# Designing a Minibinder Against an Lrp Family Regulator: Lessons from Single Mutations

## The target and the starting design

The target is a DNA-binding transcriptional regulator of the Lrp family, from Pseudomonadota; the sequence used may be one domain of it. The binder is a minibinder of 79 residues.

Target sequence: MEETGVIQGYTATLDRRQVGLGVLAFIRVKIDSHSEAEAEKFSHDVLKLSEVVACYSIAGDADFLLQVVAADLDSYADFAMAVVRRLPRIKEMQTTFVLKEIKAFKGFPLDVEQR

Starting design: EEFVDVSGLSDDERKKLKKEFLKLALRSAEDSGTIFRIFFDFDDDDENVVKERFEVGNETFNFVIDDGVPVGLSISKRR

Predicted complex (target, then binder):
Amino acid sequence: MEETGVIQGYTATLDRRQVGLGVLAFIRVKIDSHSEAEAEKFSHDVLKLSEVVACYSIAGDADFLLQVVAADLDSYADFAMAVVRRLPRIKEMQTTFVLKEIKAFKGFPLDVEQR
Amino acid sequence: EEFVDVSGLSDDERKKLKKEFLKLALRSAEDSGTIFRIFFDFDDDDENVVKERFEVGNETFNFVIDDGVPVGLSISKRR
């Protein structure tokens, strides 16, 4: 599996609250992009933000979906201000705080169509 | 709509005030389980001017930002 690239690496699964990350949020971002270069710059710059644990280009009325962690709301506010300052012209940001994690991501299944 | 008089504040005090309103809006969204939104309206003629709006629940915080400094602030509540 490693030789074929199916396994890309190994990591531990952490309890985010025990490591001090009390805030989990999803952010939908719409950028004021006039070119593919501006969209690529957003994608490149978001990789530098350690608070962003996942980022997706999505269909619909927003351009990107970010999964973000922070220690607390004060830290999240600092992150939100930094995103506005450091990323290409953002038109809209929508934050949805996670209230309860019902089923956390544990990796991709190998037997999706089992039945 | 309620305007907040910032004319007696320094640039740093105005920036700090904006951050305090951001923290209040984020706290409100988390406590009530509602969505927090920020909108940006860039001035095509003056790249230093941005209108920012925070929305949470039925409250709206409006800012006019000139060269990174809040120069206008109002708060409104939908009925």
């Amino acid at each position: 599996m490693e030789e074929t690239g199916v396994i890309q690496g190994y990591t531990a699964t952490l309890d985010r609250r025990q490591v001090g990350l009390g805030v989990l949020a999803f952010i939908r971002v719409k950028i004021d992009s006039h070119s593919e270069a501006e969209a690529e710059k957003f994608s490149h710059d978001v990789l530098k933000l350690s608070e962003v644990v996942a980022c997706y280009s999505i269909a619909g009325d927003a351009d990107f979906l970010l999964q973000v962690v922070a220690a607390d709301l004060d830290s999240y506010a600092d992150f939100a201000m930094a995103v506005v300052r450091r990323l290409p012209r953002i038109k809209e940001m929508q934050t949805t705080f996670v209230l309860k994690e019902i089923k956390a991501f544990k990796g991709f299944p190998l037997d999706v169509e089992q039945r | 709509e309620e305007f907040v008089d910032v004319s007696g504040l320094s640039d740093d005090e105005r920036k700090k005030l904006k951050k305090e309103f951001l923290k209040l809006a984020l706290r409100s969204a988390e406590d009530s389980g509602t969505i927090f939104r920020i909108f940006f309206d860039f001035d095509d003629d003056d790249e230093n001017v941005v209108k920012e709006r925070f929305e949470v629940g039925n409250e709206t915080f409006n800012f006019v930002i000139d060269d990174g400094v809040p120069v206008g602030l109002s708060i409104s509540k939908r009925r």

Nobody tested binding in the laboratory: the structures and the outcomes below are all computed predictions.

In the starting model, the binder met the target with two elements. Its first helix lay against a target helix. There the binder's L22 and L26 made nonpolar contacts, L22 with the target's A77 and M81, and L26 with Y76, A77 and F97. Binder lysines K19 and K23 formed salt bridges with the target's D78 and D74. Further along the same helix, the binder's A29 touched the target's F97, and E30 touched L73 and F97.

The second element was a binder strand that ran beside a target strand. The backbones of binder residues F36, I38 and F40 hydrogen-bonded with those of the target's T95, M93 and K91. The side chain of F40 also reached the target's V84, I90 and K91, while F42, near the end of the strand, touched R89.

Each trial changed one residue and compared the result with the parent sequence, meaning the best design up to that point.

## Trial 1: E30→D

The first mutation was E30→D, in the binder's helix. Predicted binding was weaker, and the parent sequence was kept. E30 had touched the target's L73 and F97, and D30 touched the same two residues. Aspartate keeps the negative charge on a shorter side chain, but the contacts do not explain the drop.

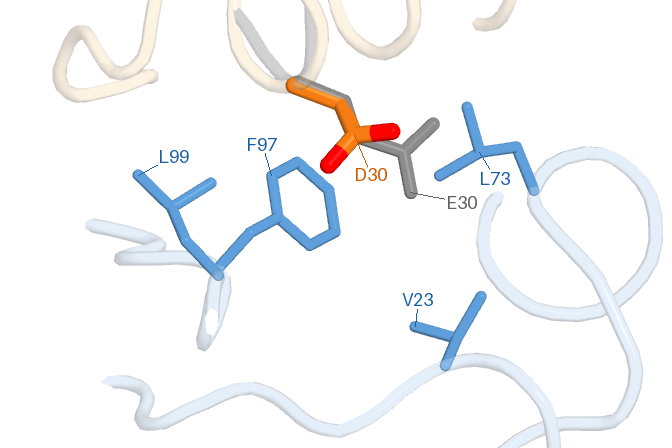
E30→D on the binder, with the old side chain in gray, the new one in orange and target residues V23, L73, F97 and L99 in blue. The close-ups each come from a single predicted structure, whose polar contacts are dashed; some don't hold up in repeat predictions, and the text doesn't count them.

## Trial 2: A29→G

One position back in the helix, A29→G was predicted to be harmful, so A29 stayed. The alanine had rested against the target's F97; the glycine made no lasting contact with the target. Glycine has no side chain beyond a hydrogen, so the loss of that small nonpolar contact may have contributed.

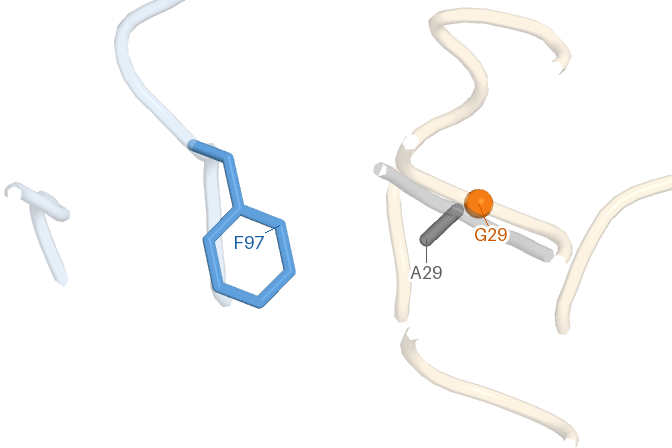
A29→G on the binder, shown with target residue F97.

## Trial 3: L26→F

L26→F exchanged a leucine for a larger aromatic residue in the same helix. The calculation disfavored it, and the parent sequence was unchanged. L26 had touched the target's Y76, A77 and F97, whereas F26 touched L73 and F97 as the whole binder shifted. In the new position, the binder's L22 lost A77 and M81, and R27 lost L73. The binder's F36 and I38 gained contacts with F97, and the backbone of I38 now paired with that of T95. Perhaps the bulkier ring did not fit where the leucine had been.

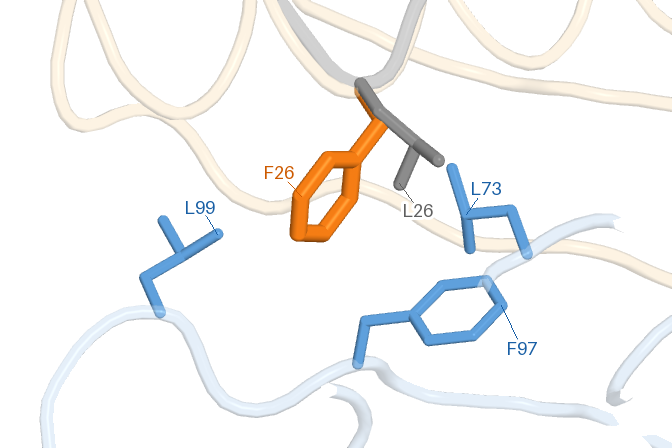
L26→F, with the old binder laid onto the new pose and target residues L73, F97 and L99 drawn.

## Trial 4: A29→M

This trial returned to position 29 with a long, flexible, nonpolar side chain, A29→M. It was predicted to bind worse, and alanine was retained. The alanine had touched the target's F97, but for M29 the model gave no dependable placement of the binder, so there were no new contacts to compare. One possible reason is that the space beside F97 is too tight for a larger side chain.

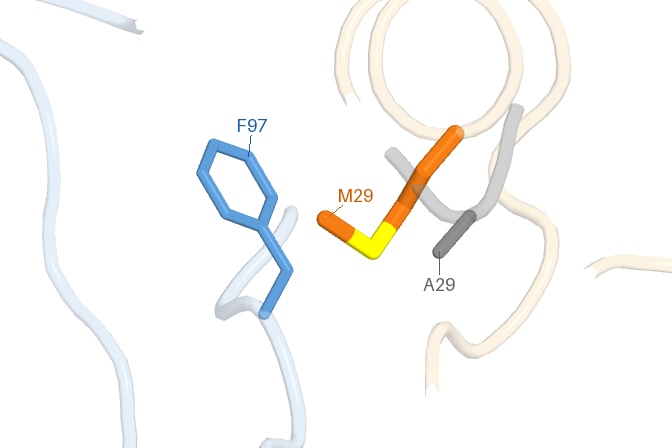
A29→M on the binder, shown with target residue F97.

## Trial 5: A29→L

A29→L placed a branched nonpolar side chain at the same position. The modelled interaction became much weaker, and A29 again remained. As with methionine, the binder could not be placed reliably, so the fate of the old contact with the target's F97 is unknown. Size is again a plausible cause, since leucine is also much bulkier than alanine.

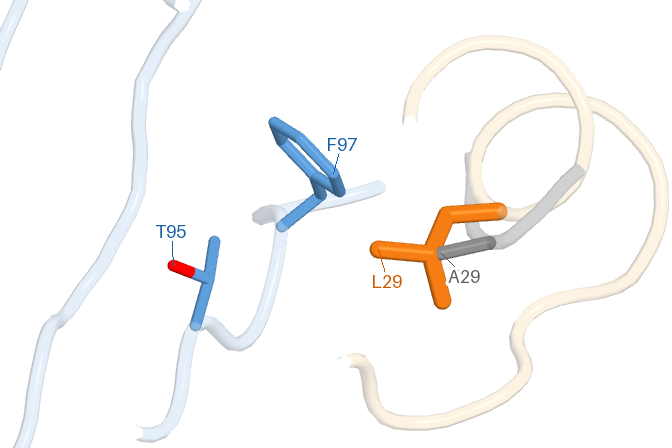
A29→L, with the variant laid onto the earlier design's pose and target residues T95 and F97 drawn.

## Trial 6: F40→N

Attention moved to the binder's strand, where F40→N replaced an aromatic side chain with a small polar one. Predicted binding was weaker, and F40 was kept. The phenylalanine had touched the target's V84, I90 and K91, with a backbone hydrogen bond to K91. N40 touched only M93, and its backbone bonded there instead.

The binder also shifted. Its L22 exchanged A77 and M81 for F97, L26 lost Y76 but gained L73, and E30 gained L99. The likely problem is that asparagine could not replace the nonpolar contacts of the ring.

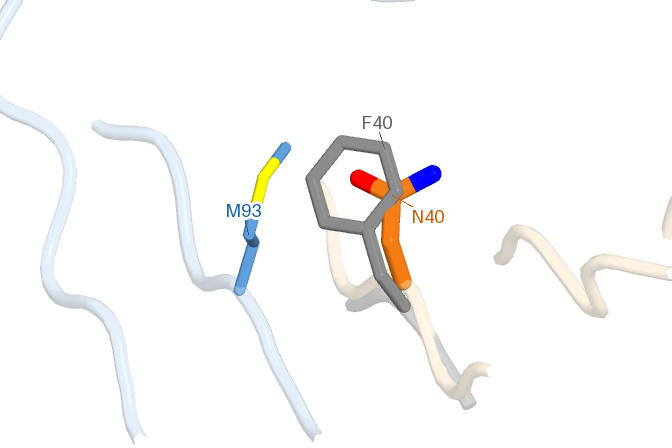
F40→N, with the old binder laid onto the new pose and target residue M93 drawn.

## Trial 7: L22→R

L22→R put a positive charge in the middle of the binder's helix. The calculation disfavored this mutation, and the parent sequence did not change. L22 had touched the target's A77 and M81, both nonpolar. With R22, the model offered no trustworthy position for the binder. A charged side chain is probably a poor substitute for leucine against such neighbors.

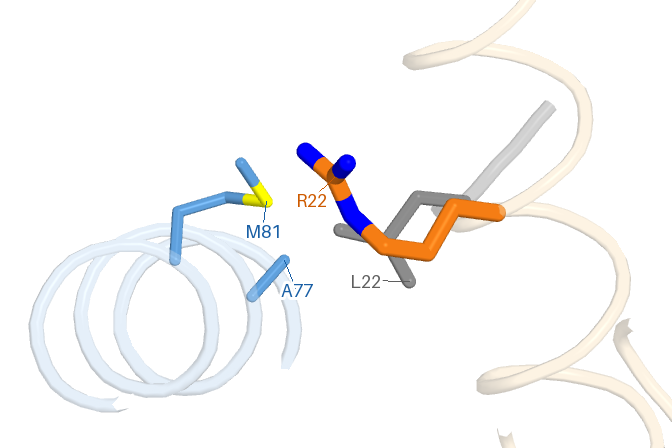
L22→R on the binder, shown with target residues A77 and M81.

## Trial 8: R37→F

R37→F swapped a charged residue for an aromatic one on the binder's strand. It was predicted to be harmless but brought no gain, so R37 stayed. Both side chains touched the target's Q94. That shared contact fits the flat result, and suggests that this position does not depend on a positive charge.

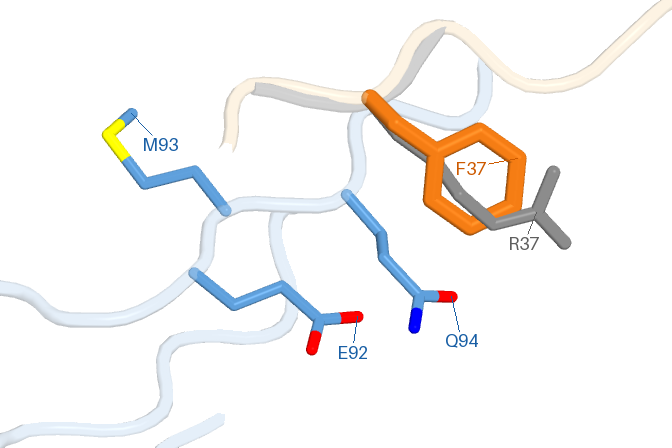
R37→F on the binder, shown with target residues E92, M93 and Q94.

## Trial 9: F42→Y

F42→Y added a single hydroxyl group to the ring near the end of the binder's strand. Predicted binding was stronger, and Y42 entered the parent sequence. F42 had touched only the target's R89. Y42 touched D32, R89 and I90, and its side chain hydrogen-bonded to the backbone of I90. The binder's F40 also gained a contact with M93. The improvement plausibly came from the hydroxyl, which let the ring form a polar bond while keeping its aromatic surface.

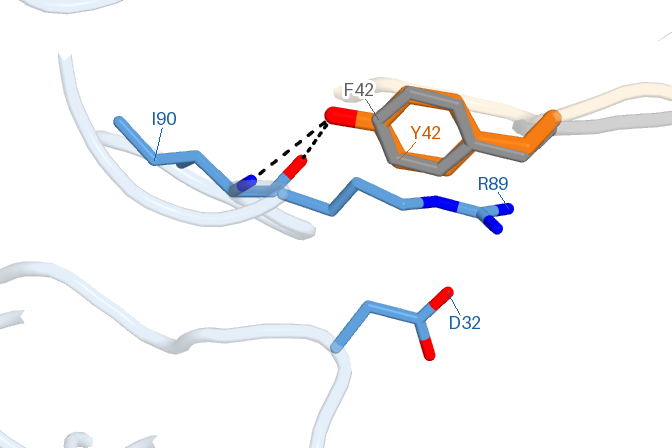
F42→Y on the binder, shown with target residues D32, R89 and I90.

## Trial 10: I38→Q

With Y42 in place, I38→Q exchanged a nonpolar strand residue for a polar one. The calculation favored it, and Q38 joined Y42 in the parent sequence. The backbone hydrogen bond to the target's M93 was the same before and after, and neither side chain had a listed contact of its own.

Elsewhere, the binder's K18 gained M81 and K19 gained A77, while A29 lost F97 and Y42 lost D32. These mixed changes do not clearly explain the gain. A polar side chain may simply suit this position better.

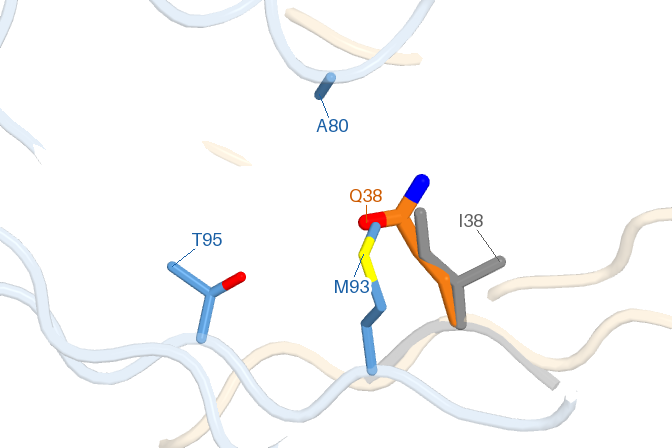
I38→Q on the binder, shown with target residues A80, M93 and T95.

## Trial 11: F39→E

F39→E introduced a negative charge on the binder's strand. The prediction was essentially unchanged, so F39 was kept. The phenylalanine had touched the target's E92, and E39 brought a like charge close to that residue. At the same time, the binder's R37 formed a salt bridge with E92. The new attraction may have offset the repulsion.

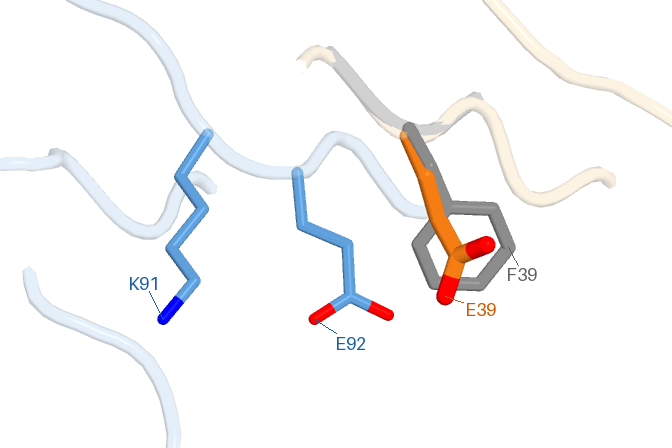
F39→E on the binder, shown with target residues K91 and E92.

## Trial 12: F40→I

F40→I tested a nonpolar side chain without a ring. It was predicted to bind worse, and the phenylalanine remained. F40 had touched the target's V84, I90, K91 and M93. I40 kept V84 and I90, along with the backbone hydrogen bond to K91, but its side chain lost K91 and M93. The binder's A29 gained F97 and Q38 gained M93, without rescuing the result. The smaller side chain probably covered too little of the target.

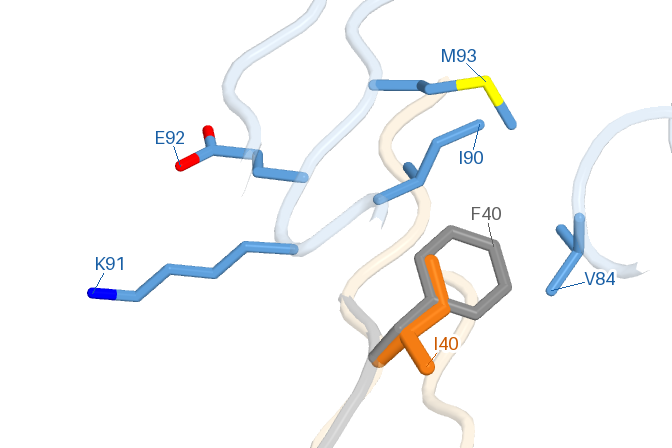
F40→I on the binder, shown with target residues V84, I90, K91, E92 and M93.

## Trial 13: Q38→F

Q38→F returned a nonpolar residue to position 38, this time an aromatic one. The modelled interaction got weaker, and Q38 was retained. F38 kept the backbone hydrogen bond to the target's M93 and added side-chain contacts with V84 and M93. The binder's A29 also regained F97, but K18 lost M81 and K19 lost A77. More contact at the mutated position did not mean better predicted binding, which is consistent with a preference for a polar residue here.

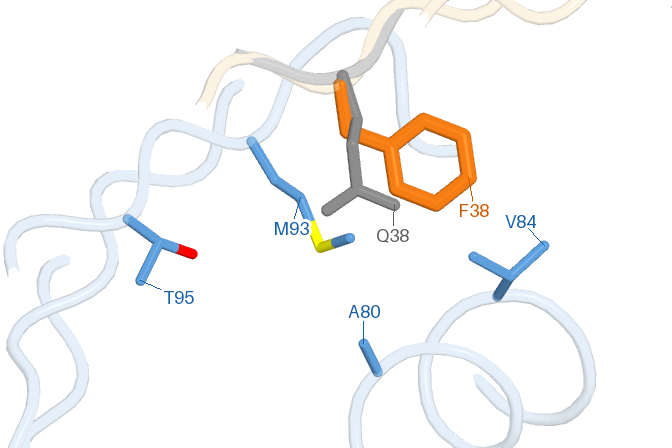
Q38→F on the binder, shown with target residues A80, V84, M93 and T95.

## Trial 14: Y42→P

Y42→P removed the ring and its hydroxyl together. This was predicted to be harmful, and Y42 stayed. In the parent sequence, Y42 had touched the target's V84, R89 and I90, with its side chain hydrogen-bonded to the backbone of I90. P42 held no lasting contact with the target. The binder's F40 also lost K91, although A29 gained F97. Losing the tyrosine's contacts is the simplest explanation.

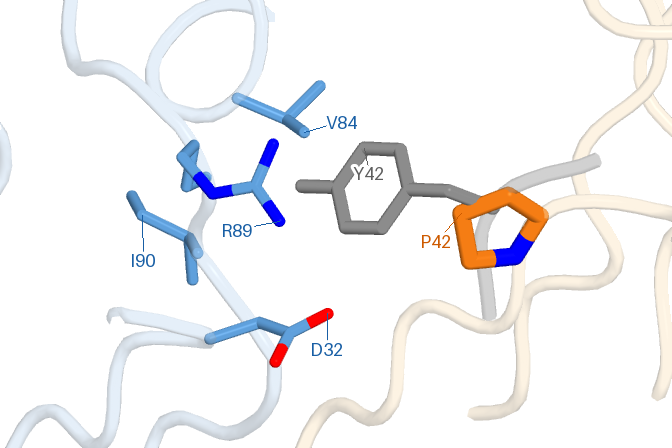
Y42→P on the binder, shown with target residues D32, V84, R89 and I90.

## Trial 15: K18→Y

K18→Y replaced a charged helix residue with an aromatic one. Predicted binding was about the same, and the lysine was kept. Both side chains touched the target's M81, which may be why little changed. The binder's F40 lost its contact with M93, with no clear effect on the outcome.

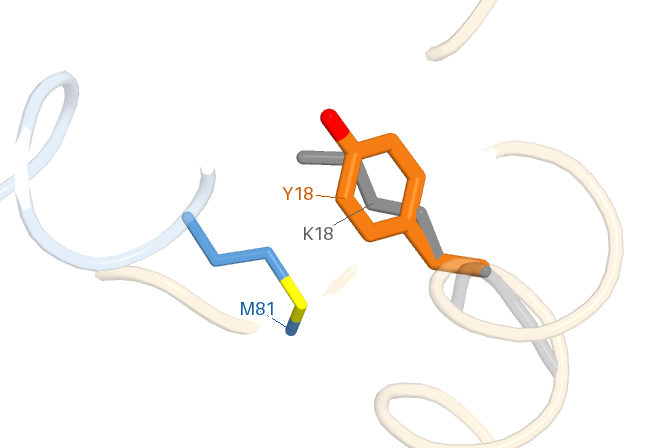
K18→Y on the binder, shown with target residue M81.

## Trial 16: K15→R

K15→R kept the positive charge and altered only the shape of the side chain. The calculation showed no real difference, and K15 remained. Lysine and arginine alike made only slight contact with the target's M81, so a small effect is unsurprising.

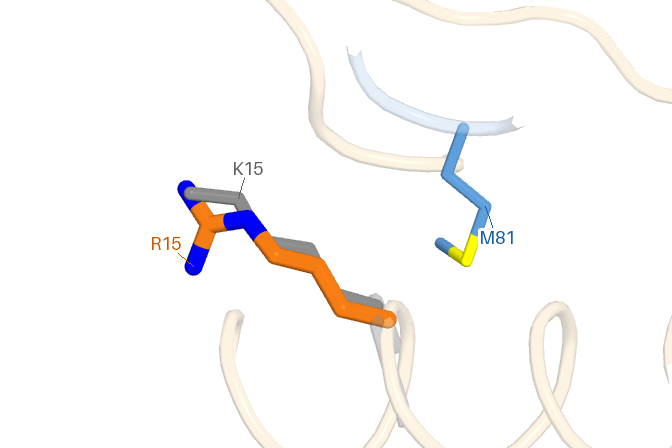
K15→R on the binder, shown with target residue M81.

## The final design

The best design carried two mutations, F42→Y and I38→Q, and was predicted to bind far better than the starting design.

Final design: EEFVDVSGLSDDERKKLKKEFLKLALRSAEDSGTIFRQFFDYDDDDENVVKERFEVGNETFNFVIDDGVPVGLSISKRR

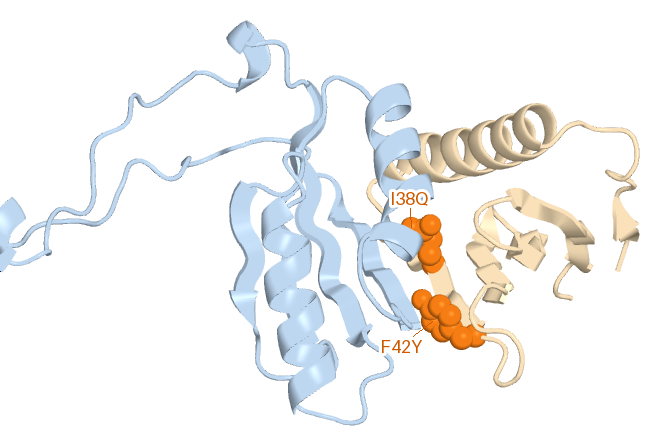
The whole final complex, with the target in pale blue, the binder in pale orange and the side chains that differ from the start as orange spheres.

Its modelled interface was confident and kept both elements. On the helix, the binder's K19 formed salt bridges with the target's D74 and D78, and K23 formed one with D74. Away from the two mutations, the binder's D67 formed a salt bridge with the target's R85.

## What this target wants from a binder

The predictions favor a binder helix with a nonpolar face. Leucine is the best choice tried at positions 22 and 26, near the target's A77: arginine at 22 and phenylalanine at 26 were both disfavored. Position 29 favors alanine, since glycine, methionine and leucine all did worse. Its contact with the target's F97 is not essential, however, because the final design lacks it. At position 30, glutamate was preferred to aspartate for reasons the contacts do not reveal. Lysines at 19 and 23 suit the target's acidic D74 and D78 on charge grounds, but neither was mutated.

On the strand, position 40 favors a large aromatic side chain that covers the target's V84, I90, K91 and M93; asparagine and isoleucine both fell short. Position 42 favors tyrosine, which combines ring contacts with a hydrogen bond to the backbone of I90. Position 38 favors glutamine over isoleucine and phenylalanine, though the reason is uncertain.

Positions 15, 18, 37 and 39 tolerated the single changes tried, so they look like places to adjust other properties. The predictions advise against adding bulk at 29, placing a charge at 22, shrinking the side chain at 40 or using proline at 42. They also warn against judging a mutation by its number of new contacts alone, as Q38→F showed.